Reshaping a nanobody against a PTS sugar transporter subunit IIA

The surface that the nanobody covered on its target, a PTS sugar transporter subunit IIA, was a patch of helix and loop where valines, an isoleucine and a phenylalanine lay among polar and charged side chains. All structures and binding outcomes described here were computed rather than measured.

Target sequence: MGIFDIFKKDENDDDLENEKPTKNSKEIIYSPMLGQKLDIKECIDKVFSTEIVGKGCLIVPSLGKVYSPCDGKISLLADSLHAIGISSKSGAEILIHIGIDTVELKGEGFTSHVEIYDEVKKGDLLMDFDIEKIKEAGKSLQSPIIITNTDEFDVKVLESDLEVSNTDPVLEVIAK

Starting nanobody: EVQLVESGGGLVQAGGSLRLSCVASGINVRDSVLAWYRQPPGNERDWVATIVGDKTELADSVKGRFTVSRDNAKNTLYLQMNSLEPEDTATYYCWDLRYSIWGQGTLVTVSS

Co-folded model of the target and the binder:
Amino acid sequence: MGIFDIFKKDENDDDLENEKPTKNSKEIIYSPMLGQKLDIKECIDKVFSTEIVGKGCLIVPSLGKVYSPCDGKISLLADSLHAIGISSKSGAEILIHIGIDTVELKGEGFTSHVEIYDEVKKGDLLMDFDIEKIKEAGKSLQSPIIITNTDEFDVKVLESDLEVSNTDPVLEVIAK
Amino acid sequence: EVQLVESGGGLVQAGGSLRLSCVASGINVRDSVLAWYRQPPGNERDWVATIVGDKTELADSVKGRFTVSRDNAKNTLYLQMNSLEPEDTATYYCWDLRYSIWGQGTLVTVSS
């Protein structure tokens, strides 16, 4: 299952889904990492900074842990463990990409505590990763946190201190 | 096994055109976030274009000259390059977001 199968509702055969949120419903997305929050447009990788993949923010982690930003279900877990996708209760699709070009580590330094399709609660530990191994490989720690189904959700980047923890709100998603 | 294989590079005079192809296996281009990057000789890899569903985004330096597209039946991503300039000389790579897989690259040389 690709992350973009979730974005594209190009089949009309299952309007029987009971998961569509009420229009204008709001859901808070918390920081999945401890670290420095930056504007997504500051990302060194233009795939993310141009926002064509989606809207969100950028975290430079200070601690090698990823926590669930919401209640939901794991919808993506990359084979090299550098990326996690979560479907929130309201149906927002959240991509957490740990560092840039970190697929090249081939999972070294990453330990998952979840499997694809697991149900998770806000604050659950999802992943441990080795910050020093990423730095030693010459890779950026910049970690995009992106809502990818912006056709279905408006995204508001919330005001926050420069330093955030996994108890700080960072995004609000609003069902269209 | 996910693989991306670029082709279509070569030598072309400034002002010319070239079409690059990236044939995918192990993924469906229809449902993928795909990008083109290029690495000029002696320089870092630069982003060129991204395609997501029906949406495309191109680097400012190539807007109006390059077009990205896909053919779902052939499972192939394309980069159409028109009005080529010597500064477009680079090895061009396609890339997939989900697996972060690169192809082997295809060299484009634009002579003045």

Residues were numbered sequentially along each chain, not by an antibody scheme. Of the binder's three variable loops, CDR1 lay by target Asp5, CDR2 gathered around target Ile52, and CDR3 reached target Val47, Phe48, Val53, His82 and Val103. Each candidate was made from the best design so far, the incumbent, and compared with it.

With Gly53 to Gln, Lys55 to Asn and Arg98 to Tyr, the binder was expected to bind about as tightly as before. Position 53 made no steady contact either way. Asn55 still leaned on target Ile52 but lacked the lysine's salt bridge to target Asp151, while Tyr98 settled against target Leu76, which the arginine had only grazed. The pose shifted, loss and gain may have cancelled, and the starting design remained the incumbent.

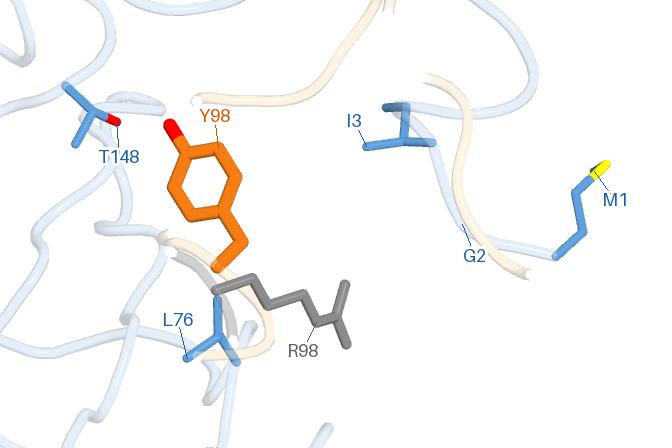
Arg98 to Tyr, with the old side chain gray, the new one orange, and target residues including Ile3, Leu76 and Thr148 blue. Here and below, any dashes link polar atoms that lie close in one sampled model; some don't hold up in repeat predictions, and the text doesn't count them.

In the candidate carrying Arg98 to Val and Tyr99 to Arg, predicted recognition of the target roughly equalled the incumbent's. Val98 rested on target Leu76, while Arg99 gave up the tyrosine's faint contacts with target Asp79 and Val103. Again a contact with Leu76 came without net benefit, and neither substitution was kept.

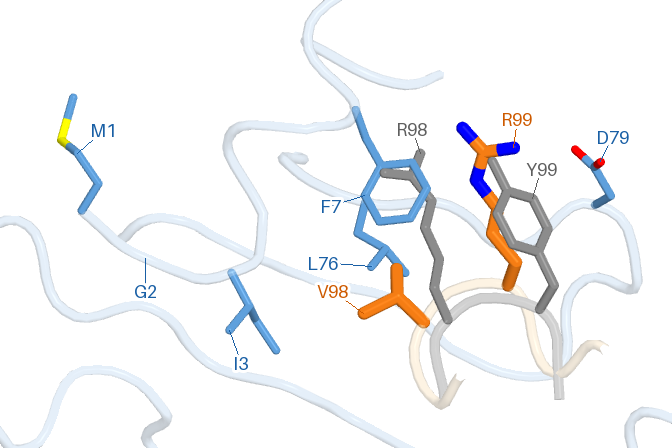
Arg98 to Val and Tyr99 to Arg, with target Ile3, Phe7, Leu76 and Asp79.

Swapping Thr56 to Ser, Glu57 to Gln and Arg98 to Asn gave a weaker predicted binder. Ser56 brushed target Ile52 as the threonine had, but Gln57 lost its hold on Ile52, keeping only target Thr50. Asn98 dropped the arginine's light contacts with target Leu76, Ala78 and His82. Either loss could have contributed, and the candidate was set aside.

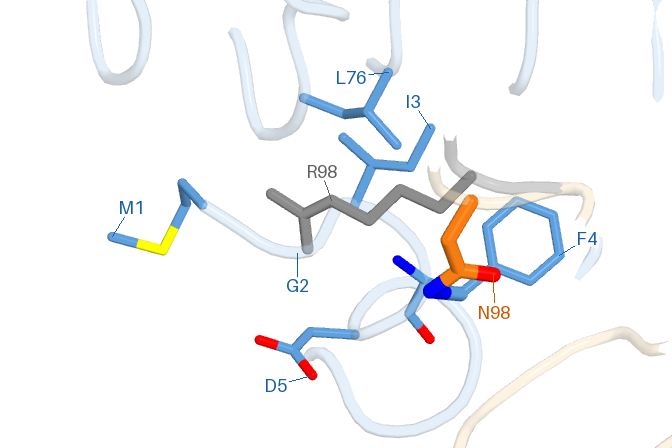
Arg98 to Asn, with target Met1 through Asp5 and Leu76.

With Asp31 to Thr and Thr50 to Asn, the binder was expected to bind far less tightly. No reliable placement on the target emerged, so the new contacts could not be read. Asp31 had sat against the like charge of target Asp5, making its removal look harmless. Thr50 had pressed on target Ile52, and a more polar amide may have suited that hydrocarbon poorly, though the two substitutions were not separated.

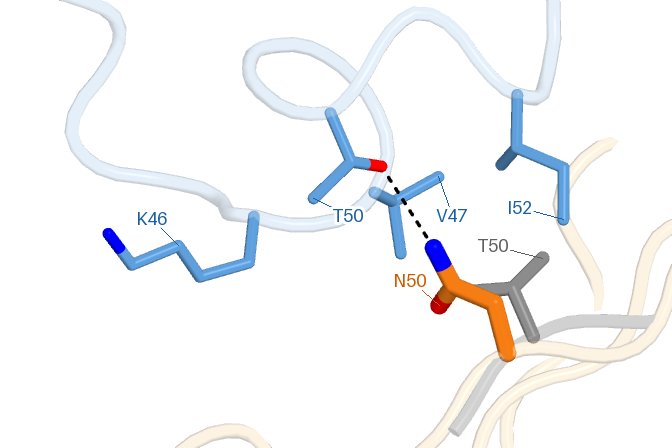
Thr50 to Asn, with target Lys46, Val47, Thr50 and Ile52.

In the Arg30 to Tyr candidate, modelled recognition was about equal to the incumbent's. Neither side chain at this CDR1 position held a steady contact with the target, which probably explained the indifference. Arg30 stayed.

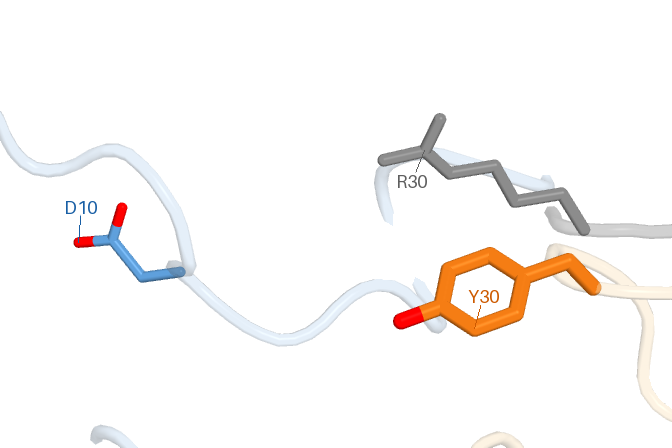
Arg30 to Tyr, with target Asp10.

Changing Glu57 to Tyr, Leu97 to Thr and Arg98 to Pro left a far weaker predicted binder, with no trustworthy pose. Glu57 had lain against target Thr50 and Ile52, and Leu97 against target Phe48 and Val53, while Arg98 had been only loosely engaged. Threonine offers less hydrophobic reach than leucine, proline restricts a loop's backbone, and tyrosine adds bulk, so any of the three could have been responsible.

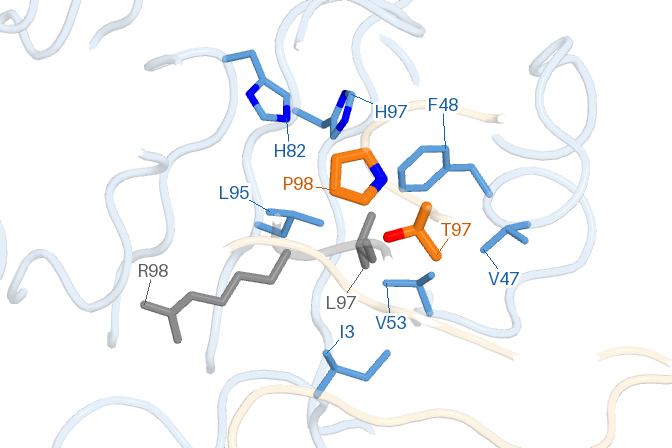
Leu97 to Thr and Arg98 to Pro, with target Val47, Phe48, Val53 and His82.

With Ser32 to Thr, the binder was expected to bind more tightly. The serine in CDR1 had made no steady contact, whereas the threonine, larger by a methyl group, lightly touched target Ile6 and Phe7. Binder Arg98 also came to rest on Phe7 and hydrogen-bonded to its backbone, so the benefit may have been partly indirect, passing through a neighbouring loop. This candidate became the incumbent.

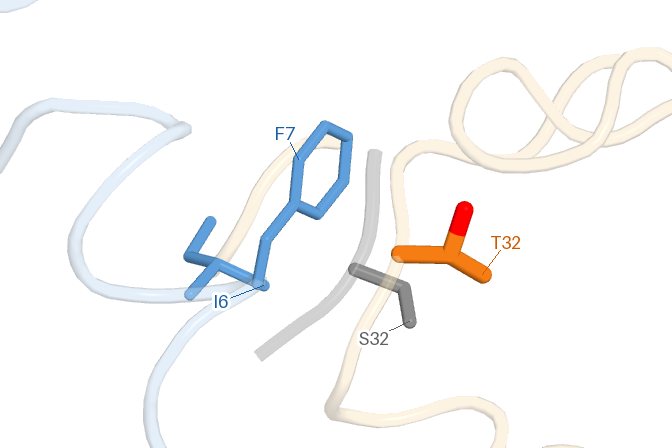
Ser32 to Thr, with target Ile6 and Phe7.

In the Asp31 to Asn candidate, computed recognition was level with the new incumbent's. Asp31 now lay near another negative residue, target Asp10. The neutral amide sat against Asp10 and hydrogen-bonded to the backbone of target Ile6. These seemingly favorable contacts did not explain the flat result, and Asp31 was retained.

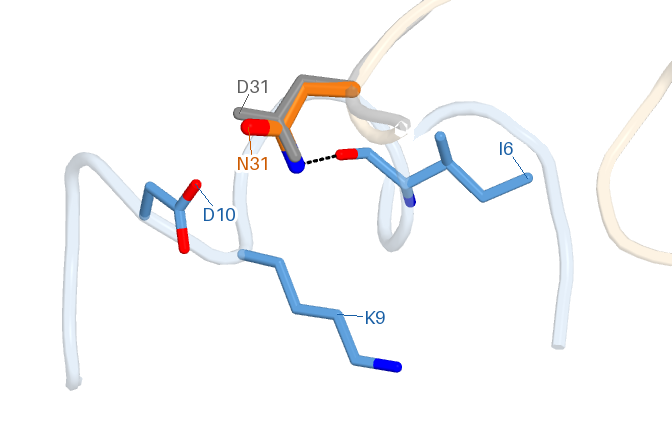
Asp31 to Asn, with target Ile6, Lys9 and Asp10.

After Gly53 to Thr and Lys55 to Gln, the nanobody was predicted to bind much like the incumbent. Thr53 firmed up a marginal contact with target Ile6, while Gln55 only skimmed target Ile52, where the lysine had packed. One change in CDR2 may have offset the other, and neither was carried forward.

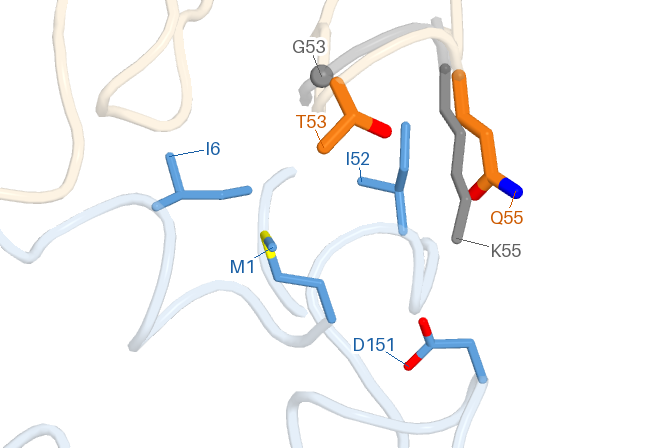
Gly53 to Thr and Lys55 to Gln, with target Met1, Ile6, Ile52 and Asp151.

With Arg30 to Glu, Trp95 to Phe and Arg98 to Tyr, tighter binding was expected. Glu30 lost a faint contact with target Ile6, the smaller Phe95 no longer reached target Val47, and Tyr98 traded the arginine's grip on target Phe7 for target Leu76. The pose shifted: binder Val33 met target Val53, binder Tyr37 moved its packing from target Val47 to Asp45, and binder Arg45 formed a salt bridge with target Glu104. The gain may have come from this resettling, though no single substitution could be credited. All three joined Thr32 in the new incumbent.

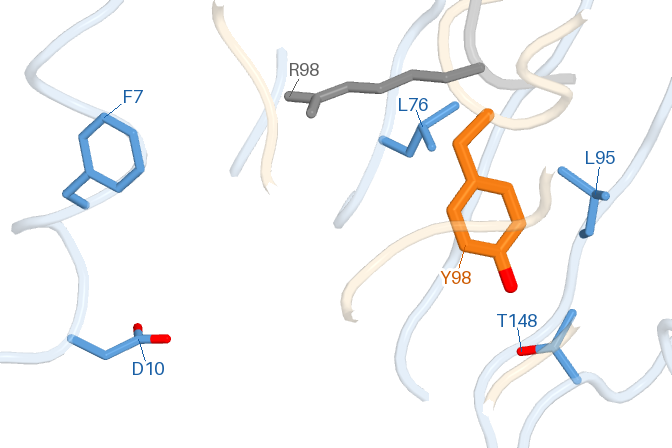
Arg98 to Tyr, with target Phe7, Leu76, Leu95 and Thr148.

In the candidate with Tyr98 to Ser and Ser100 to Arg, predicted recognition was far poorer, and the binder could not be placed with confidence. Tyr98 had covered target Leu76, and Ser100 had hydrogen-bonded to target His82 while touching target Val103. A long, positive arginine may have fitted badly beside the histidine, although losing the aromatic ring could also have mattered.

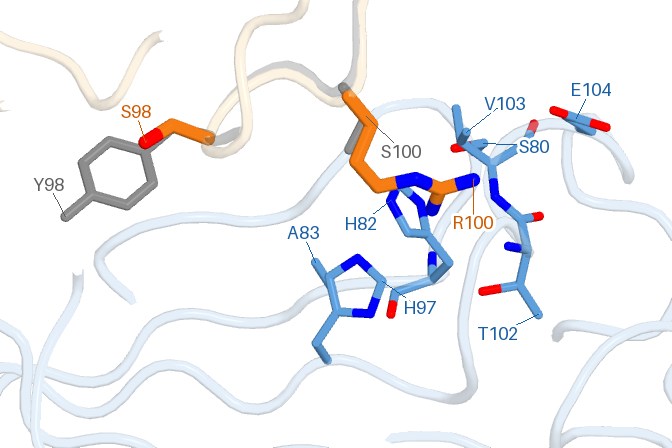
Tyr98 to Ser and Ser100 to Arg, laid onto the earlier design's pose, with target His82, His97, Val103 and Glu104.

Swapping Leu97 to Phe and Ser100 to Asn produced a much weaker predicted binder, again without a dependable pose. A rigid ring may have crowded the place where leucine met target Phe48 and Val53, or asparagine may have failed to reproduce the serine's hydrogen bond to target His82. The incumbent stood.

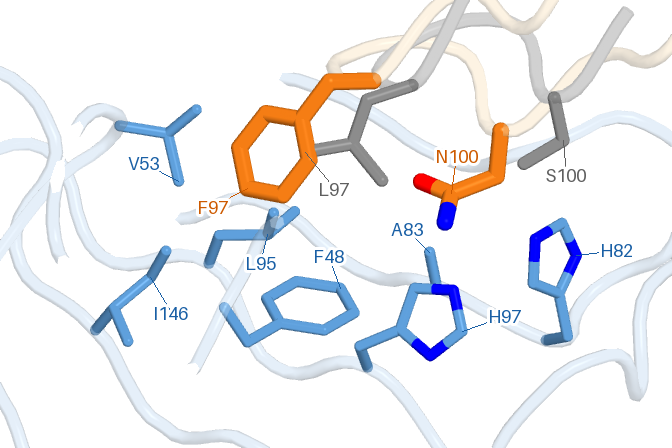
Leu97 to Phe and Ser100 to Asn, with target Phe48, Val53, His82 and His97.

With Thr56 to Tyr and Tyr99 to Leu, the binder was expected to bind about as tightly as the incumbent. Before and after, position 56 only grazed target Ile52 and position 99 only grazed target Ile6, suggesting that both lay on a tolerant rim. Binder Tyr98 lost its contact with target Leu76 at no evident net cost. Neither substitution was adopted.

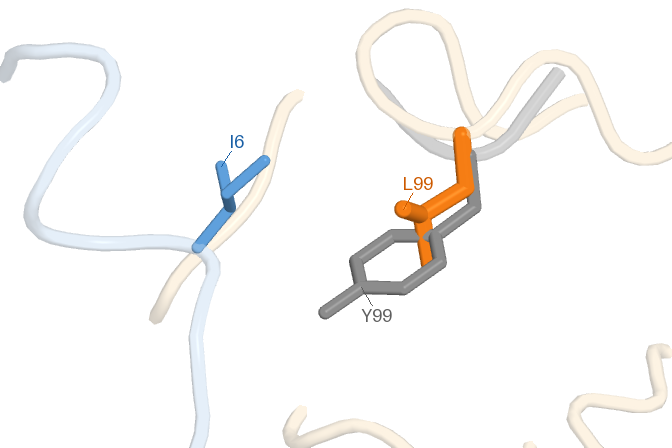
Tyr99 to Leu, with target Ile6.

In the candidate combining Thr50 to Ile and Ser100 to Met, modelled recognition was far poorer, and no convincing bound arrangement was found. Both substitutions replaced a small hydroxyl-bearing side chain with a larger hydrophobic one. Isoleucine may have overfilled the space beside target Ile52, and methionine lacked the hydroxyl suited to bonding with target His82. Their shares of the loss remained unknown.

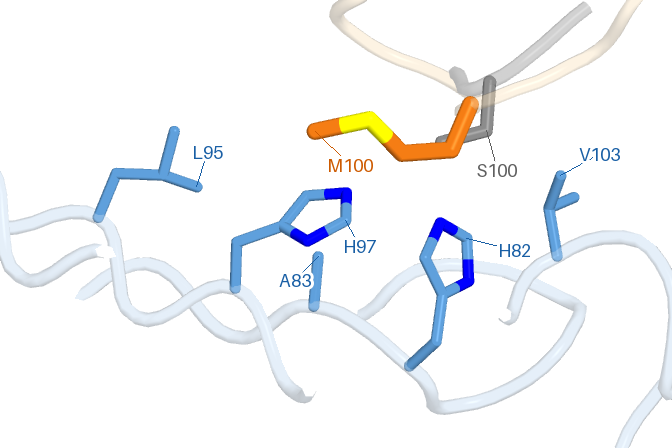
Ser100 to Met, with target His82, Ala83, Leu95, His97 and Val103.

Changing Gly26 to Asn and Leu97 to Ile made a far weaker predicted binder. Position 26 had no steady target contact either way. Ile97 left target Phe48 and Val53 for Val47, which binder Thr50 now also touched, and binder Val33 lost target Val53. Position 97 was the likelier cause: isoleucine matches leucine in size but branches closer to the backbone, so shape seemed to matter as well as hydrophobicity.

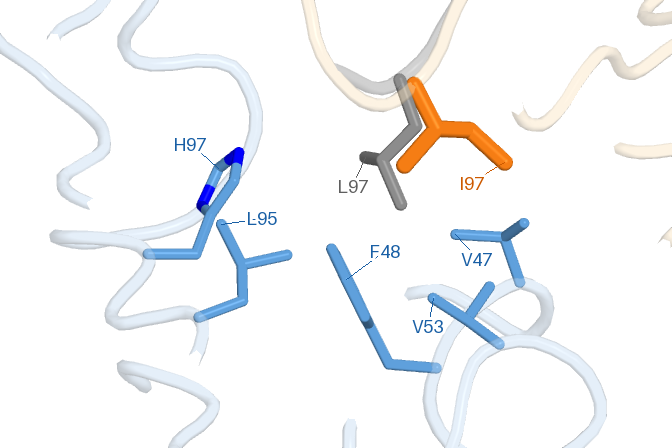
Leu97 to Ile, with target Val47, Phe48, Val53, Leu95 and His97.

With Tyr98 to Arg and Ser100 to Glu, the binder was expected to bind more tightly. Where serine had hydrogen-bonded only to target His82, Glu100 bonded to and lay against both target His82 and His97, while still touching target Val103. A carboxylate on a longer side chain can accept hydrogen bonds from both rings, which plausibly helped. However, the restored Arg98 also left target Leu76 for Phe7, so glutamate could not take sole credit. As the pose shifted, binder Tyr37 returned its packing from target Asp45 to Val47, binder Val33 left target Val53, and binder Arg45 lost its salt bridge to target Glu104. Both substitutions were kept.

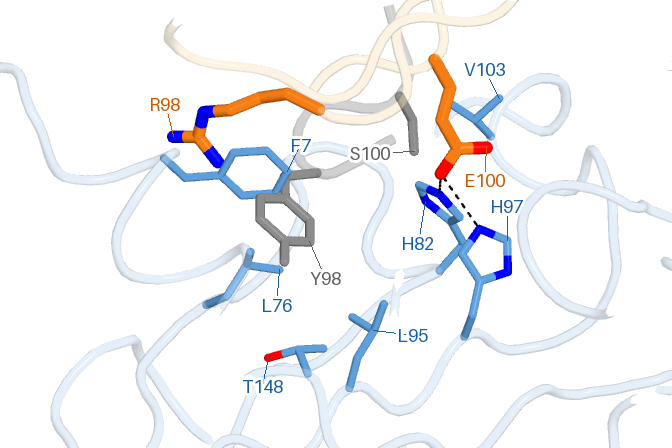
Tyr98 to Arg and Ser100 to Glu, with target Phe7, Leu76, His82, His97 and Val103.

That candidate was the best overall, with a confidently modelled interface and far better predicted binding than the start. Its net substitutions were Arg30 to Glu, Ser32 to Thr, Trp95 to Phe and Ser100 to Glu.

Final nanobody: EVQLVESGGGLVQAGGSLRLSCVASGINVEDTVLAWYRQPPGNERDWVATIVGDKTELADSVKGRFTVSRDNAKNTLYLQMNSLEPEDTATYYCFDLRYEIWGQGTLVTVSS

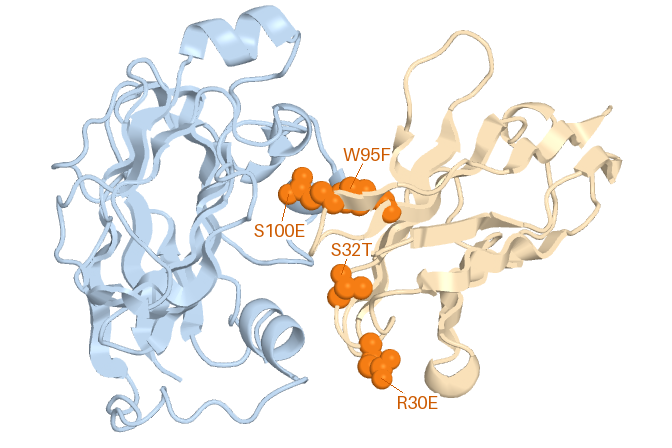
The whole final complex, with the target pale blue, the binder pale orange, and side chains that differ from the start as orange spheres.

For this target, the predictions favored closely fitted hydrophobic packing beside a polar anchor. In CDR3, that meant leucine at 97 against target Val47 and Val53, and glutamate at 100 spanning target His82 and His97. Binder Thr50, Val52, Lys55 and Glu57 surrounded target Ile52, with the lysine also pairing with target Asp151. From the framework, aromatic Tyr37 engaged target Asp45 and Val47, and Trp47 covered target Lys46 and Thr50. Threonine was favored over serine at binder position 32, and binder Asp31, Val33 and Arg98 met target Lys9, Ile3 and Phe7, respectively.

Binder positions 30, 53, 56 and 99 appeared tolerant. The predictions argued against replacing binder Leu97 with Thr, Phe or Ile, enlarging binder Thr50 to Asn or Ile, or putting Arg, Asn or Met at position 100, although each of these was tried only alongside other substitutions.